The binder covered a surface made largely of loops and short strands on 2-amino-4-hydroxy-6-hydroxymethyldihydropteridine pyrophosphokinase, a folate pathway enzyme from Bacteroidota. This surface offered a hydrophobic stretch rich in proline, a neighboring aromatic patch with arginines nearby, and a loop with exposed backbone.

Target sequence: MQKSYLLLGSNLGDKNHNLLKARTLIQSKEITLVRESAIYKTSPWGFDADEDFLNQVVEIATELDPMKLLNRLLEIEKQVGRKRKKIAGYQSRILDVDILFFGSQVINTPKIIIPHPRLHLRRFTLVPMNELAPDLMHPVLNKTIAQLLAECDDNMKVVRIFTSTK

Starting binder, a helical miniprotein of 76 residues: MSEVERDYKKLEEWLEREFAKLWAYLDRLKDKLSIKELYLLYVKYYLKIMKKYKRMYMRFMKKHGFKSQAAVYYLV

Folding the sequences together gives this model.
Amino acid sequence: MQKSYLLLGSNLGDKNHNLLKARTLIQSKEITLVRESAIYKTSPWGFDADEDFLNQVVEIATELDPMKLLNRLLEIEKQVGRKRKKIAGYQSRILDVDILFFGSQVINTPKIIIPHPRLHLRRFTLVPMNELAPDLMHPVLNKTIAQLLAECDDNMKVVRIFTSTK
Amino acid sequence: MSEVERDYKKLEEWLEREFAKLWAYLDRLKDKLSIKELYLLYVKYYLKIMKKYKRMYMRFMKKHGFKSQAAVYYLV
Repeated sequence: MQKSYLLLGSNLGDKNHNLLKARTLIQSKEITLVRESAIYKTSPWGFDADEDFLNQVVEIATELDPMKLLNRLLEIEKQVGRKRKKIAGYQSRILDVDILFFGSQVINTPKIIIPHPRLHLRRFTLVPMNELAPDLMHPVLNKTIAQLLAECDDNMKVVRIFTSTK
Repeated sequence: MSEVERDYKKLEEWLEREFAKLWAYLDRLKDKLSIKELYLLYVKYYLKIMKKYKRMYMRFMKKHGFKSQAAVYYLV
């Protein structure tokens, strides 16, 4: 069993439901959902809009290797919904699932890059990661998640949201 | 194929070629550099490529009268 951290994201449709469906589908005989962060919102427009992103980090335990895990996550993305392409070439995401870390492995191939090559540049990733694992060491950058968040130049507001349990 | 679709396809083709060059470059160095060094080179050149792509994409948007979009924020 290997520990991995995944970033879930949605900016189209019923975003909370898309994240819930993803967490449900991720859980299988080969993948245990260990912990999940709160859900966080980013507003690229600087105000609430339909294009707002919701992000969540989950910690999993898995017997799958990184490539098999990636293939499983691509299948889940398809099951929750298809990616859509706007005329302007931008893709809206019903669901996106990225591998942030896979144990302490470093993989750098055209098909898969671990740790995720941009995680340290993005507050919407570092904030939920810091909630779950502030002391986790980045195996290449040799800094903790907390250190990476403190150094991050990204100014995007990342707001914790609460979903009603009713 | 519309001019919008043709112009967008050119952007995607440019991006694909730049990453193909990057991976070929990293492949030539794989026996000389550590996995950590190769990863850091990937991130460095990824950012250079995407910075240029962002400018090209903004010109494409302006040419065709599209508004700036949230996706531009996430290109880097």

All structures and changes in binding described here were computed, not measured. Each round tested mutations in the parent sequence, meaning the best design up to that point.

## Round 1: positions 42 and 73

The variant with tyrosine 42 to valine and tyrosine 73 to methionine showed no predicted change in affinity. In the binder's second helix, Val42 kept the target's Ile113 but exchanged Pro117 for Asn108. In the third helix, Met73 extended its contact from the target's Met156 to Thr42, Pro44 and Phe53. Hydrogen bonds to the target's His116 and Arg118 disappeared, so gains and losses may have canceled. The parent was retained.

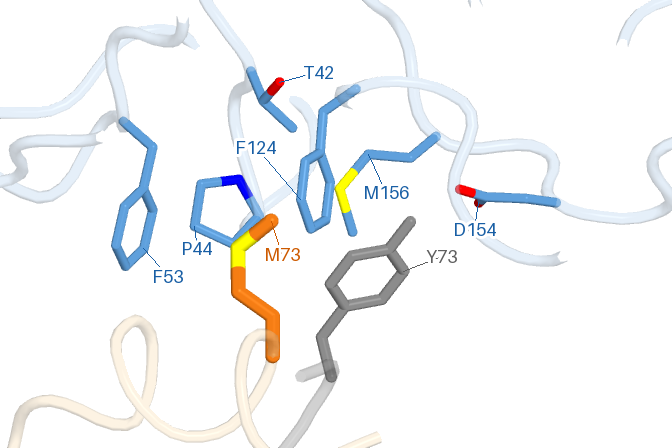
Tyrosine 73 to methionine, with the old side chain in gray, the new one in orange, and target residues including Pro44, Phe53 and Met156 in blue. In every panel, a dashed line is a polar contact in that particular model; the text follows the consensus of the predictions, so the two can differ.

## Round 2: positions 36 and 74

Once lysine 36 to leucine and tyrosine 74 to leucine were in the sequence, predicted affinity was far lower, and both were discarded. Tyr74 had hydrogen-bonded to the target's Thr42 and rested against Phe53 and Phe124. Leu74 kept only Phe53 of these, adding a backbone bond to Arg122. Position 36 shifted from the target's Val140 to Val106. Leucine may have filled the aromatic patch poorly, although either mutation could have been responsible.

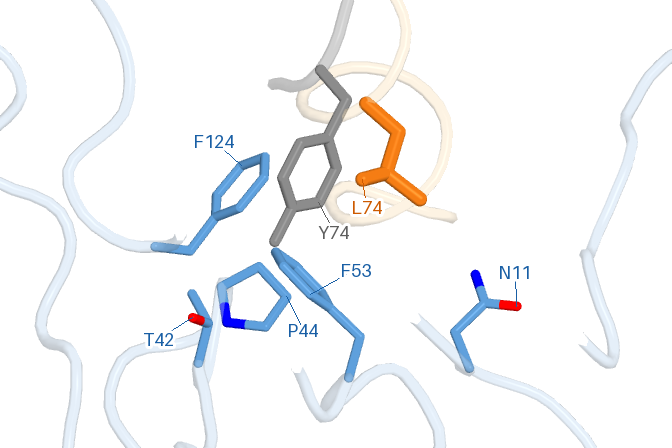
Tyrosine 74 to leucine beside the target's Thr42, Phe53 and Phe124.

## Round 3: positions 38 and 42

Leucine 38 to glutamine and tyrosine 42 to phenylalanine were modeled next, and appeared to enhance binding. Phe42 preserved the ring's contacts with the target's Ile113 and Pro117 and added Asn108, which Gln38 only grazed in place of the earlier backbone bond. The binder's Tyr46 also reached Pro117, and its Leu75 backbone bonded to Arg118. Closer packing was a plausible cause, though neither mutation was tested alone. This variant became the parent.

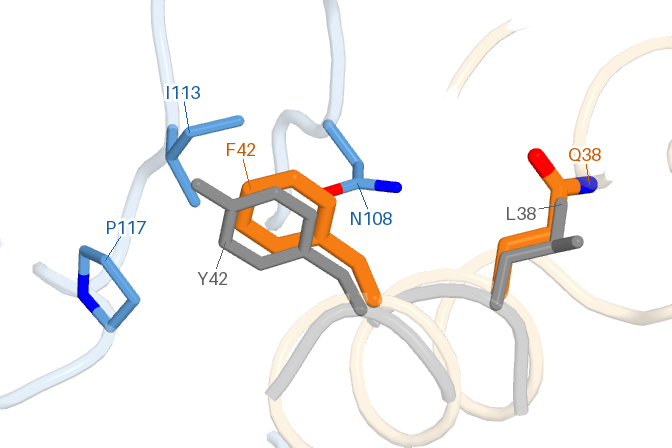
Leucine 38 to glutamine and tyrosine 42 to phenylalanine near the target's Asn108, Ile113 and Pro117.

## Round 4: positions 8 and 66

Tyrosine 8 to lysine with phenylalanine 66 to isoleucine gave no computed change in affinity. In this parent, position 8 on the first helix had no lasting contact with the target, and lysine made none. Ile66, in a binder loop, lost the ring's contact with the target's Ile87, which therefore seemed dispensable. Neither mutation was kept.

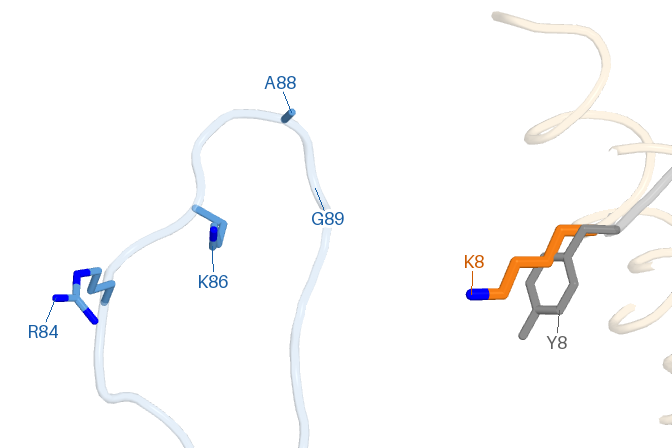
Tyrosine 8 to lysine near the target's Lys86, Ala88 and Gly89.

## Round 5: positions 42 and 47

With phenylalanine 42 to tryptophan and leucine 47 to glutamate in place, affinity was predicted to fall sharply. Trp42 still lay against the target's Ile113 and Pro117 but lost Asn108. Glu47 scarcely reached the target's Leu121, where leucine had packed, and the binder's Tyr74 lost its backbone bonds to Arg118 and Arg122. A charge beside a hydrophobic residue, an oversized ring, or both could have explained the loss. The parent stood.

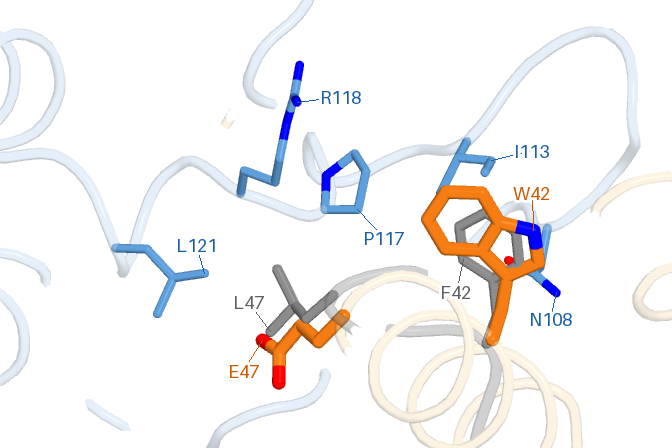
Phenylalanine 42 to tryptophan and leucine 47 to glutamate facing the target's Ile113, Pro117 and Leu121.

## Round 6: positions 42 and 57

In the model, phenylalanine 42 to asparagine and tyrosine 57 to histidine appeared to impair binding. Asn42 hydrogen-bonded to the target's Asn108 but gave up Ile113 and Pro117, while His57 settled against Tyr90, which tyrosine had only brushed. Farther away, the binder's Tyr74 and Leu75 lost hydrogen bonds to the target. The new contacts apparently did not repay these losses, and the pair was dropped.

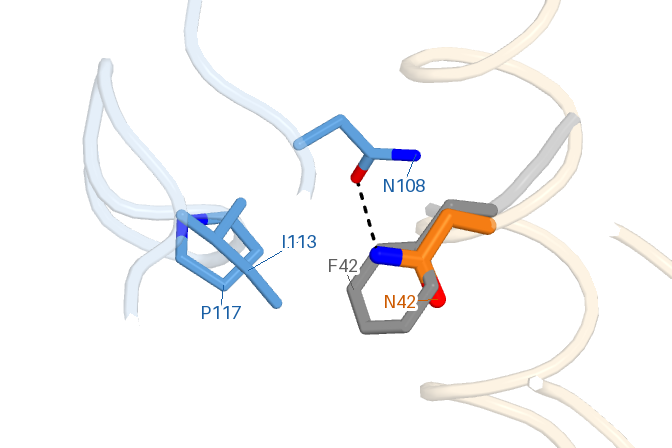
Phenylalanine 42 to asparagine beside the target's Asn108, Ile113 and Pro117.

## Round 7: positions 12 and 46

The variant carrying glutamate 12 to leucine and tyrosine 46 to leucine showed a large predicted loss in affinity and was rejected. Glu12 had made no persistent target contact, whereas Tyr46 had rested on the target's Pro117 and Arg118. The variant could not be placed reliably on the target, so its contacts offered no explanation. One possibility was that leucine, lacking both a ring and a polar group, made a poor partner for arginine.

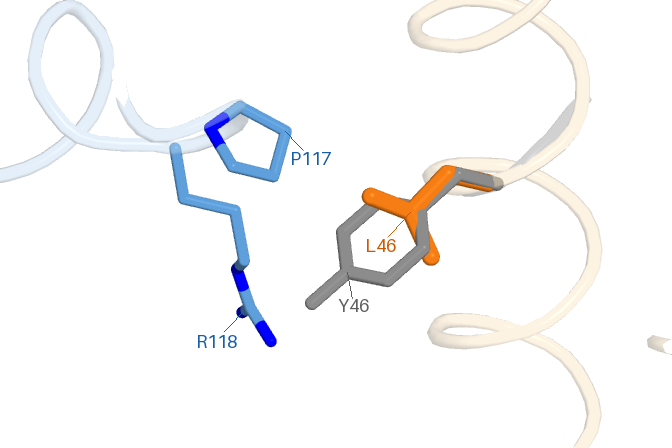
Tyrosine 46 to leucine, overlaid on the parent's pose near the target's Pro117 and Arg118.

## Round 8: positions 42 and 74

After phenylalanine 42 to threonine and tyrosine 74 to phenylalanine, predicted affinity was essentially unchanged, and the parent was kept. Thr42 of the binder traded the target's Ile113 and Pro117 for a hydrogen bond to Asn108, so a ring was not obligatory there. Phe74 lost its hydrogen bonds to the target's Thr42, Arg118 and Arg122 but held both Phe53 and Phe124. Read alongside round 2, this suggested that the ring at 74 mattered more than its hydroxyl.

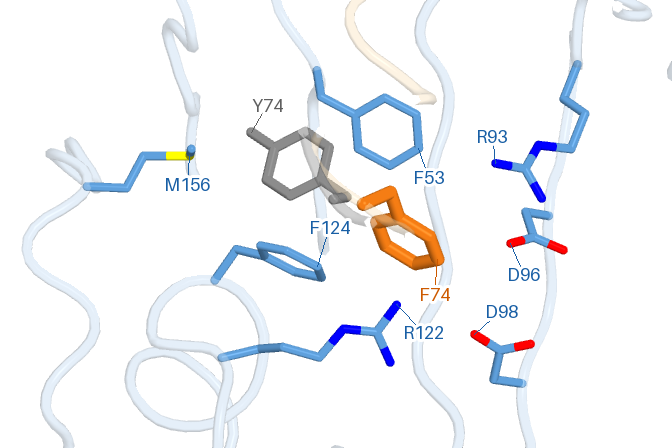
Tyrosine 74 to phenylalanine among the target's Phe53, Arg122 and Phe124.

## Round 9: positions 42 and 68

Modeling phenylalanine 42 to arginine with serine 68 to threonine pointed to weaker binding. Arg42 hydrogen-bonded to the target's Asn108 and the Thr109 backbone but left Pro117, and the binder's Trp23 lost the target's Ile113. Thr68, in a binder loop, made firmer contact with the target's Trp45. A long charged side chain may have disturbed the hydrophobic packing despite its hydrogen bonds. Neither mutation was carried forward.

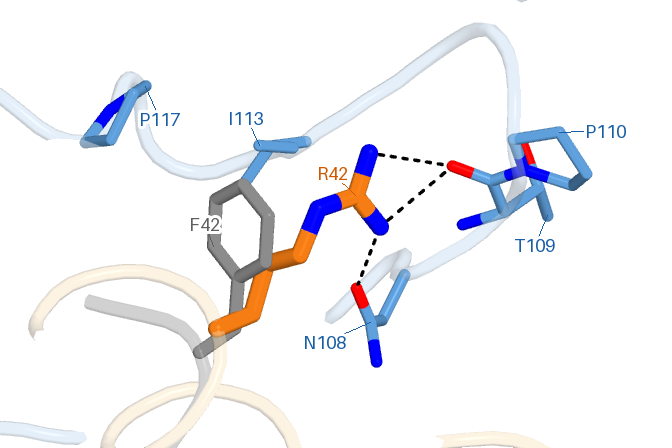
Phenylalanine 42 to arginine near the target's Asn108, Thr109, Ile113 and Pro117.

## Round 10: positions 4 and 57

Valine 4 to proline together with tyrosine 57 to leucine produced no predicted change in affinity. The slight contact at position 4 moved from the target's Ile87 to Ala88, and Leu57 lost tyrosine's glancing contact with Tyr90. Both had been marginal, which probably explained the tolerance. The parent remained.

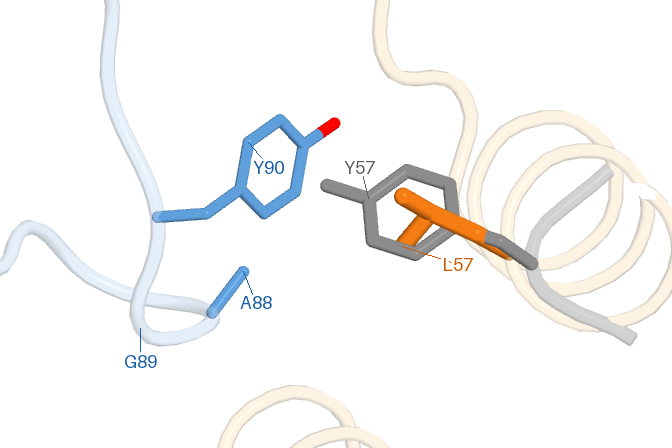
Tyrosine 57 to leucine opposite the target's Ala88, Gly89 and Tyr90.

## Round 11: positions 19 and 46

Once phenylalanine 19 to tyrosine and tyrosine 46 to aspartate were introduced, predicted affinity was higher, and this variant became the parent. Both converged on the target's Arg118. Phe19 had made no stable contact, but Tyr19 hydrogen-bonded to the arginine, while Asp46 replaced packing on Pro117 and Arg118 with a salt bridge. The binder's Met50 also closed against Arg118, and its Phe60 against Gly89.

A carboxylate and a hydroxyl suit arginine's positively charged guanidinium group, and they seemed to outweigh the loss of its bonds to the backbone of binder residues 74 and 75. Their separate contributions were not established.

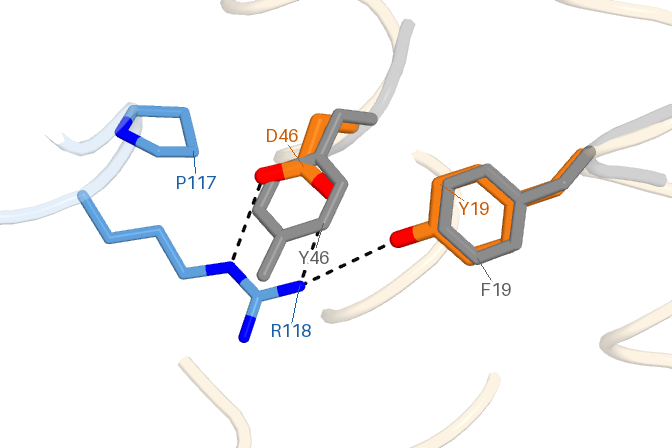
Phenylalanine 19 to tyrosine and tyrosine 46 to aspartate beside the target's Pro117 and Arg118.

## Round 12: positions 53 and 69

As modeled, tyrosine 53 to phenylalanine and glutamine 69 to tyrosine left binding about the same. Binder position 53 stayed clear of the target. Gln69 had grazed the target's Glu51, whereas Tyr69 lay against Trp45, but the binder's Tyr57 and Phe60 lost their hydrogen bond and packing, respectively, with Gly89. The exchange seemed even and was not adopted.

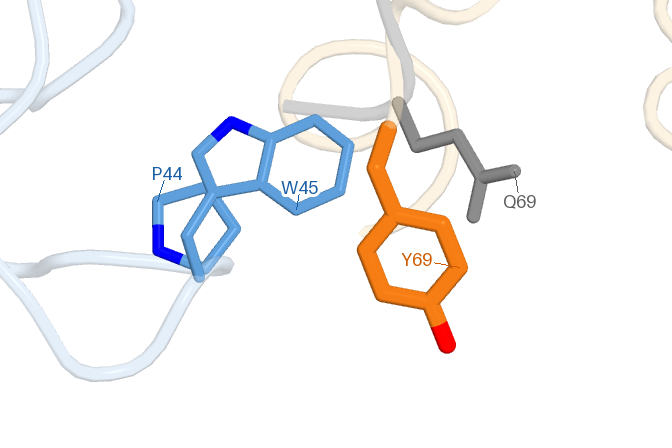
Glutamine 69 to tyrosine near the target's Pro44 and Trp45.

## Round 13: positions 42 and 53

The combination of phenylalanine 42 to tyrosine and tyrosine 53 to phenylalanine gave no computed change in affinity and was set aside. Either ring at 42 covered the target's Ile113 and Pro117, and position 53 again made no lasting contact. The binder's Phe60 lost the target's Gly89 without evident cost. In this parent, the hydroxyl at 42 seemed to matter little.

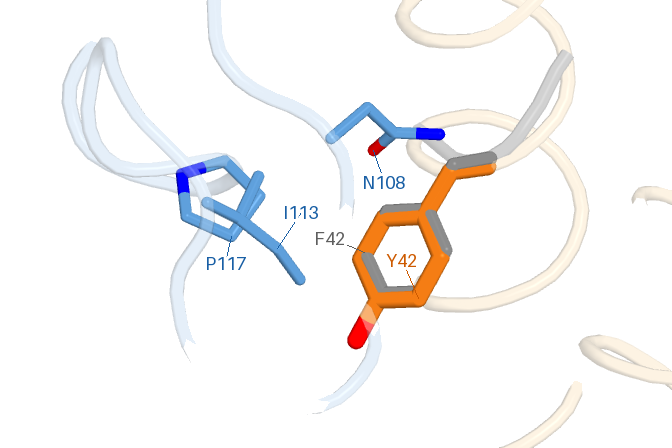
Phenylalanine 42 to tyrosine against the target's Ile113 and Pro117.

## Round 14: positions 42 and 69

When phenylalanine 42 to tyrosine was paired with glutamine 69 to tyrosine, predicted affinity stayed level, as did the parent. Tyr42 preserved the contacts with the target's Ile113 and Pro117. Tyr69 again reached the target's Trp45, while the binder's Ala70 slipped off Pro44, perhaps offsetting any benefit.

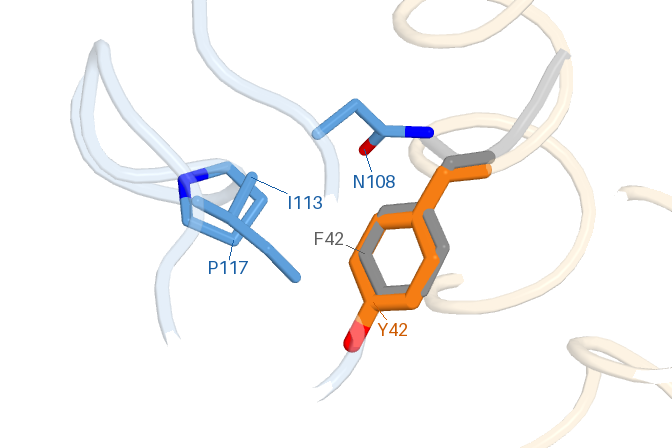
Phenylalanine 42 to tyrosine with the target's Asn108, Ile113 and Pro117.

## Round 15: positions 15 and 53

Leucine 15 to valine and tyrosine 53 to phenylalanine appeared in the model to leave binding unaffected. Neither position held a contact with the target before or after, so these conservative substitutions had little to alter at the interface. They were not retained.

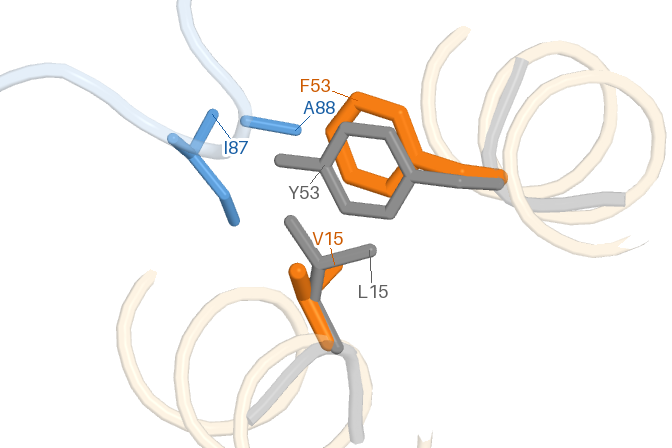
Leucine 15 to valine and tyrosine 53 to phenylalanine, shown with the target's Ile87 and Ala88.

## Round 16: positions 38 and 69

The variant with glutamine 38 to leucine and glutamine 69 to lysine showed no predicted change in affinity, and the parent was kept. Position 38 bonded to the target's Asn108 through its backbone with either side chain. Lys69 lay against the target's Trp45, while the binder's Phe60 lost Gly89. Since rounds 13 and 14 had also reversed a round 3 mutation without clear cost, that earlier gain could not be assigned to either residue.

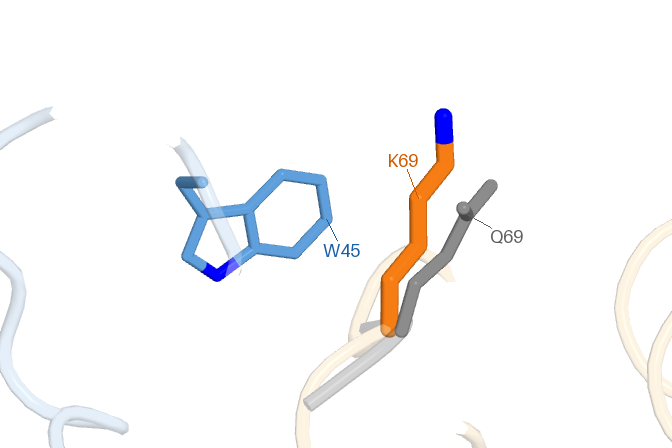
Glutamine 69 to lysine beside the target's Trp45.

## Round 17: positions 4 and 23

Once valine 4 to tyrosine and tryptophan 23 to valine were present, predicted affinity was lower, and both were rejected. Trp23, on the first helix, had spanned the target's Asn108, Thr109, Pro110 and Ile113, but valine reached only Pro110. Tyr4 replaced a faint contact with the target's Ile87 by packing on Ala88 and bonding to the backbone of Ala88 and Gly89. Losing the broad indole ring was the likelier cause.

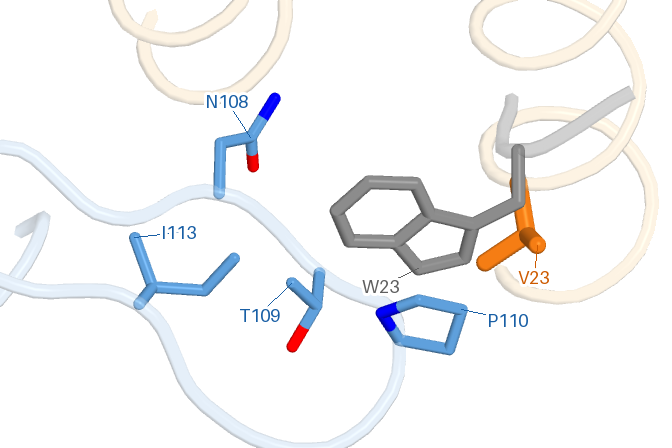
Tryptophan 23 to valine facing the target's Asn108, Thr109, Pro110 and Ile113.

## Round 18: positions 40 and 60

Modeling leucine 40 to tryptophan and phenylalanine 60 to tryptophan indicated little effect on binding. Leu40 had sat against the target's Val140, whereas Trp40 only skimmed Val140 and Leu141. Trp60 added the target's Ala88 to the existing Gly89 contact. Extra bulk, even with some new contacts elsewhere, brought no evident advantage, and neither mutation was kept.

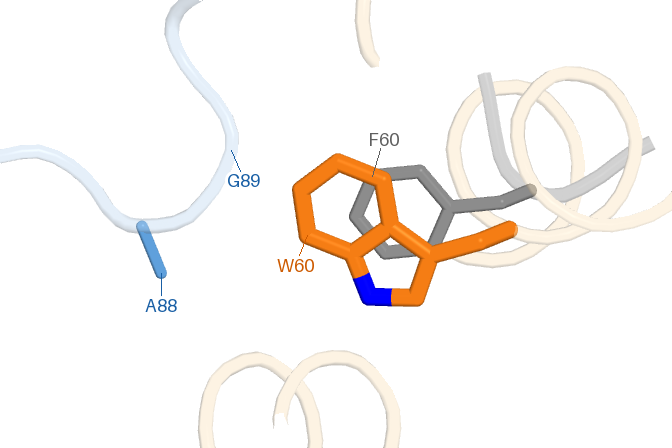
Phenylalanine 60 to tryptophan near the target's Ala88 and Gly89.

## The resulting design

The best design was the variant from round 11, predicted to bind far better than the start and with a confidently modeled interface. It carried phenylalanine 19 to tyrosine, leucine 38 to glutamine, tyrosine 42 to phenylalanine and tyrosine 46 to aspartate.

Final sequence: MSEVERDYKKLEEWLEREYAKLWAYLDRLKDKLSIKEQYLLFVKYDLKIMKKYKRMYMRFMKKHGFKSQAAVYYLV

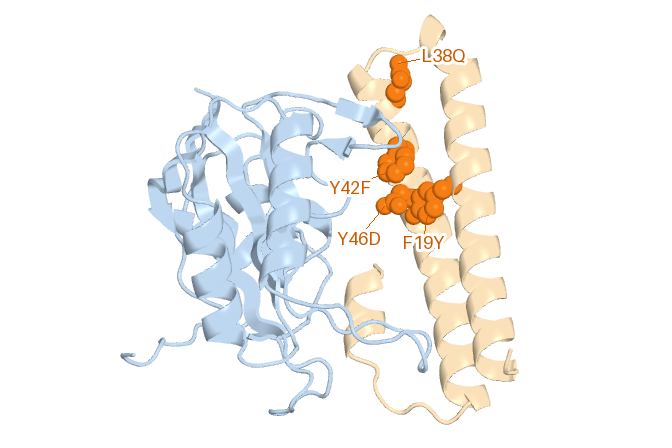
The final complex, with the target in pale blue, the binder in pale orange, and side chains that differ from the start as orange spheres.

## What the predictions favored

The predictions favored polar partners for the target's Arg118, namely aspartate at binder position 46 and tyrosine at 19, supported by Met50. They favored a broad ring at 23 over the target's Asn108 to Ile113, and an aromatic residue at 74 against its Phe53 and Phe124. Phenylalanine or tyrosine at 42 suited the target's Ile113 and Pro117, although valine and threonine were tolerated. The binder's Tyr39, never mutated, lay across the target's Val106, Ile113, Pro115, His138 and Val140 and bonded to the backbone of Pro115 and His116.

The choices to avoid, each seen only alongside a second mutation, were valine at 23, leucine at 46 or 74, glutamate at 47, and tryptophan, asparagine or arginine at 42. Added contacts with the target's Trp45 or the loop around Gly89 brought no predicted gain. The models favored keeping the hydrophobic patches covered while complementing the charge of Arg118.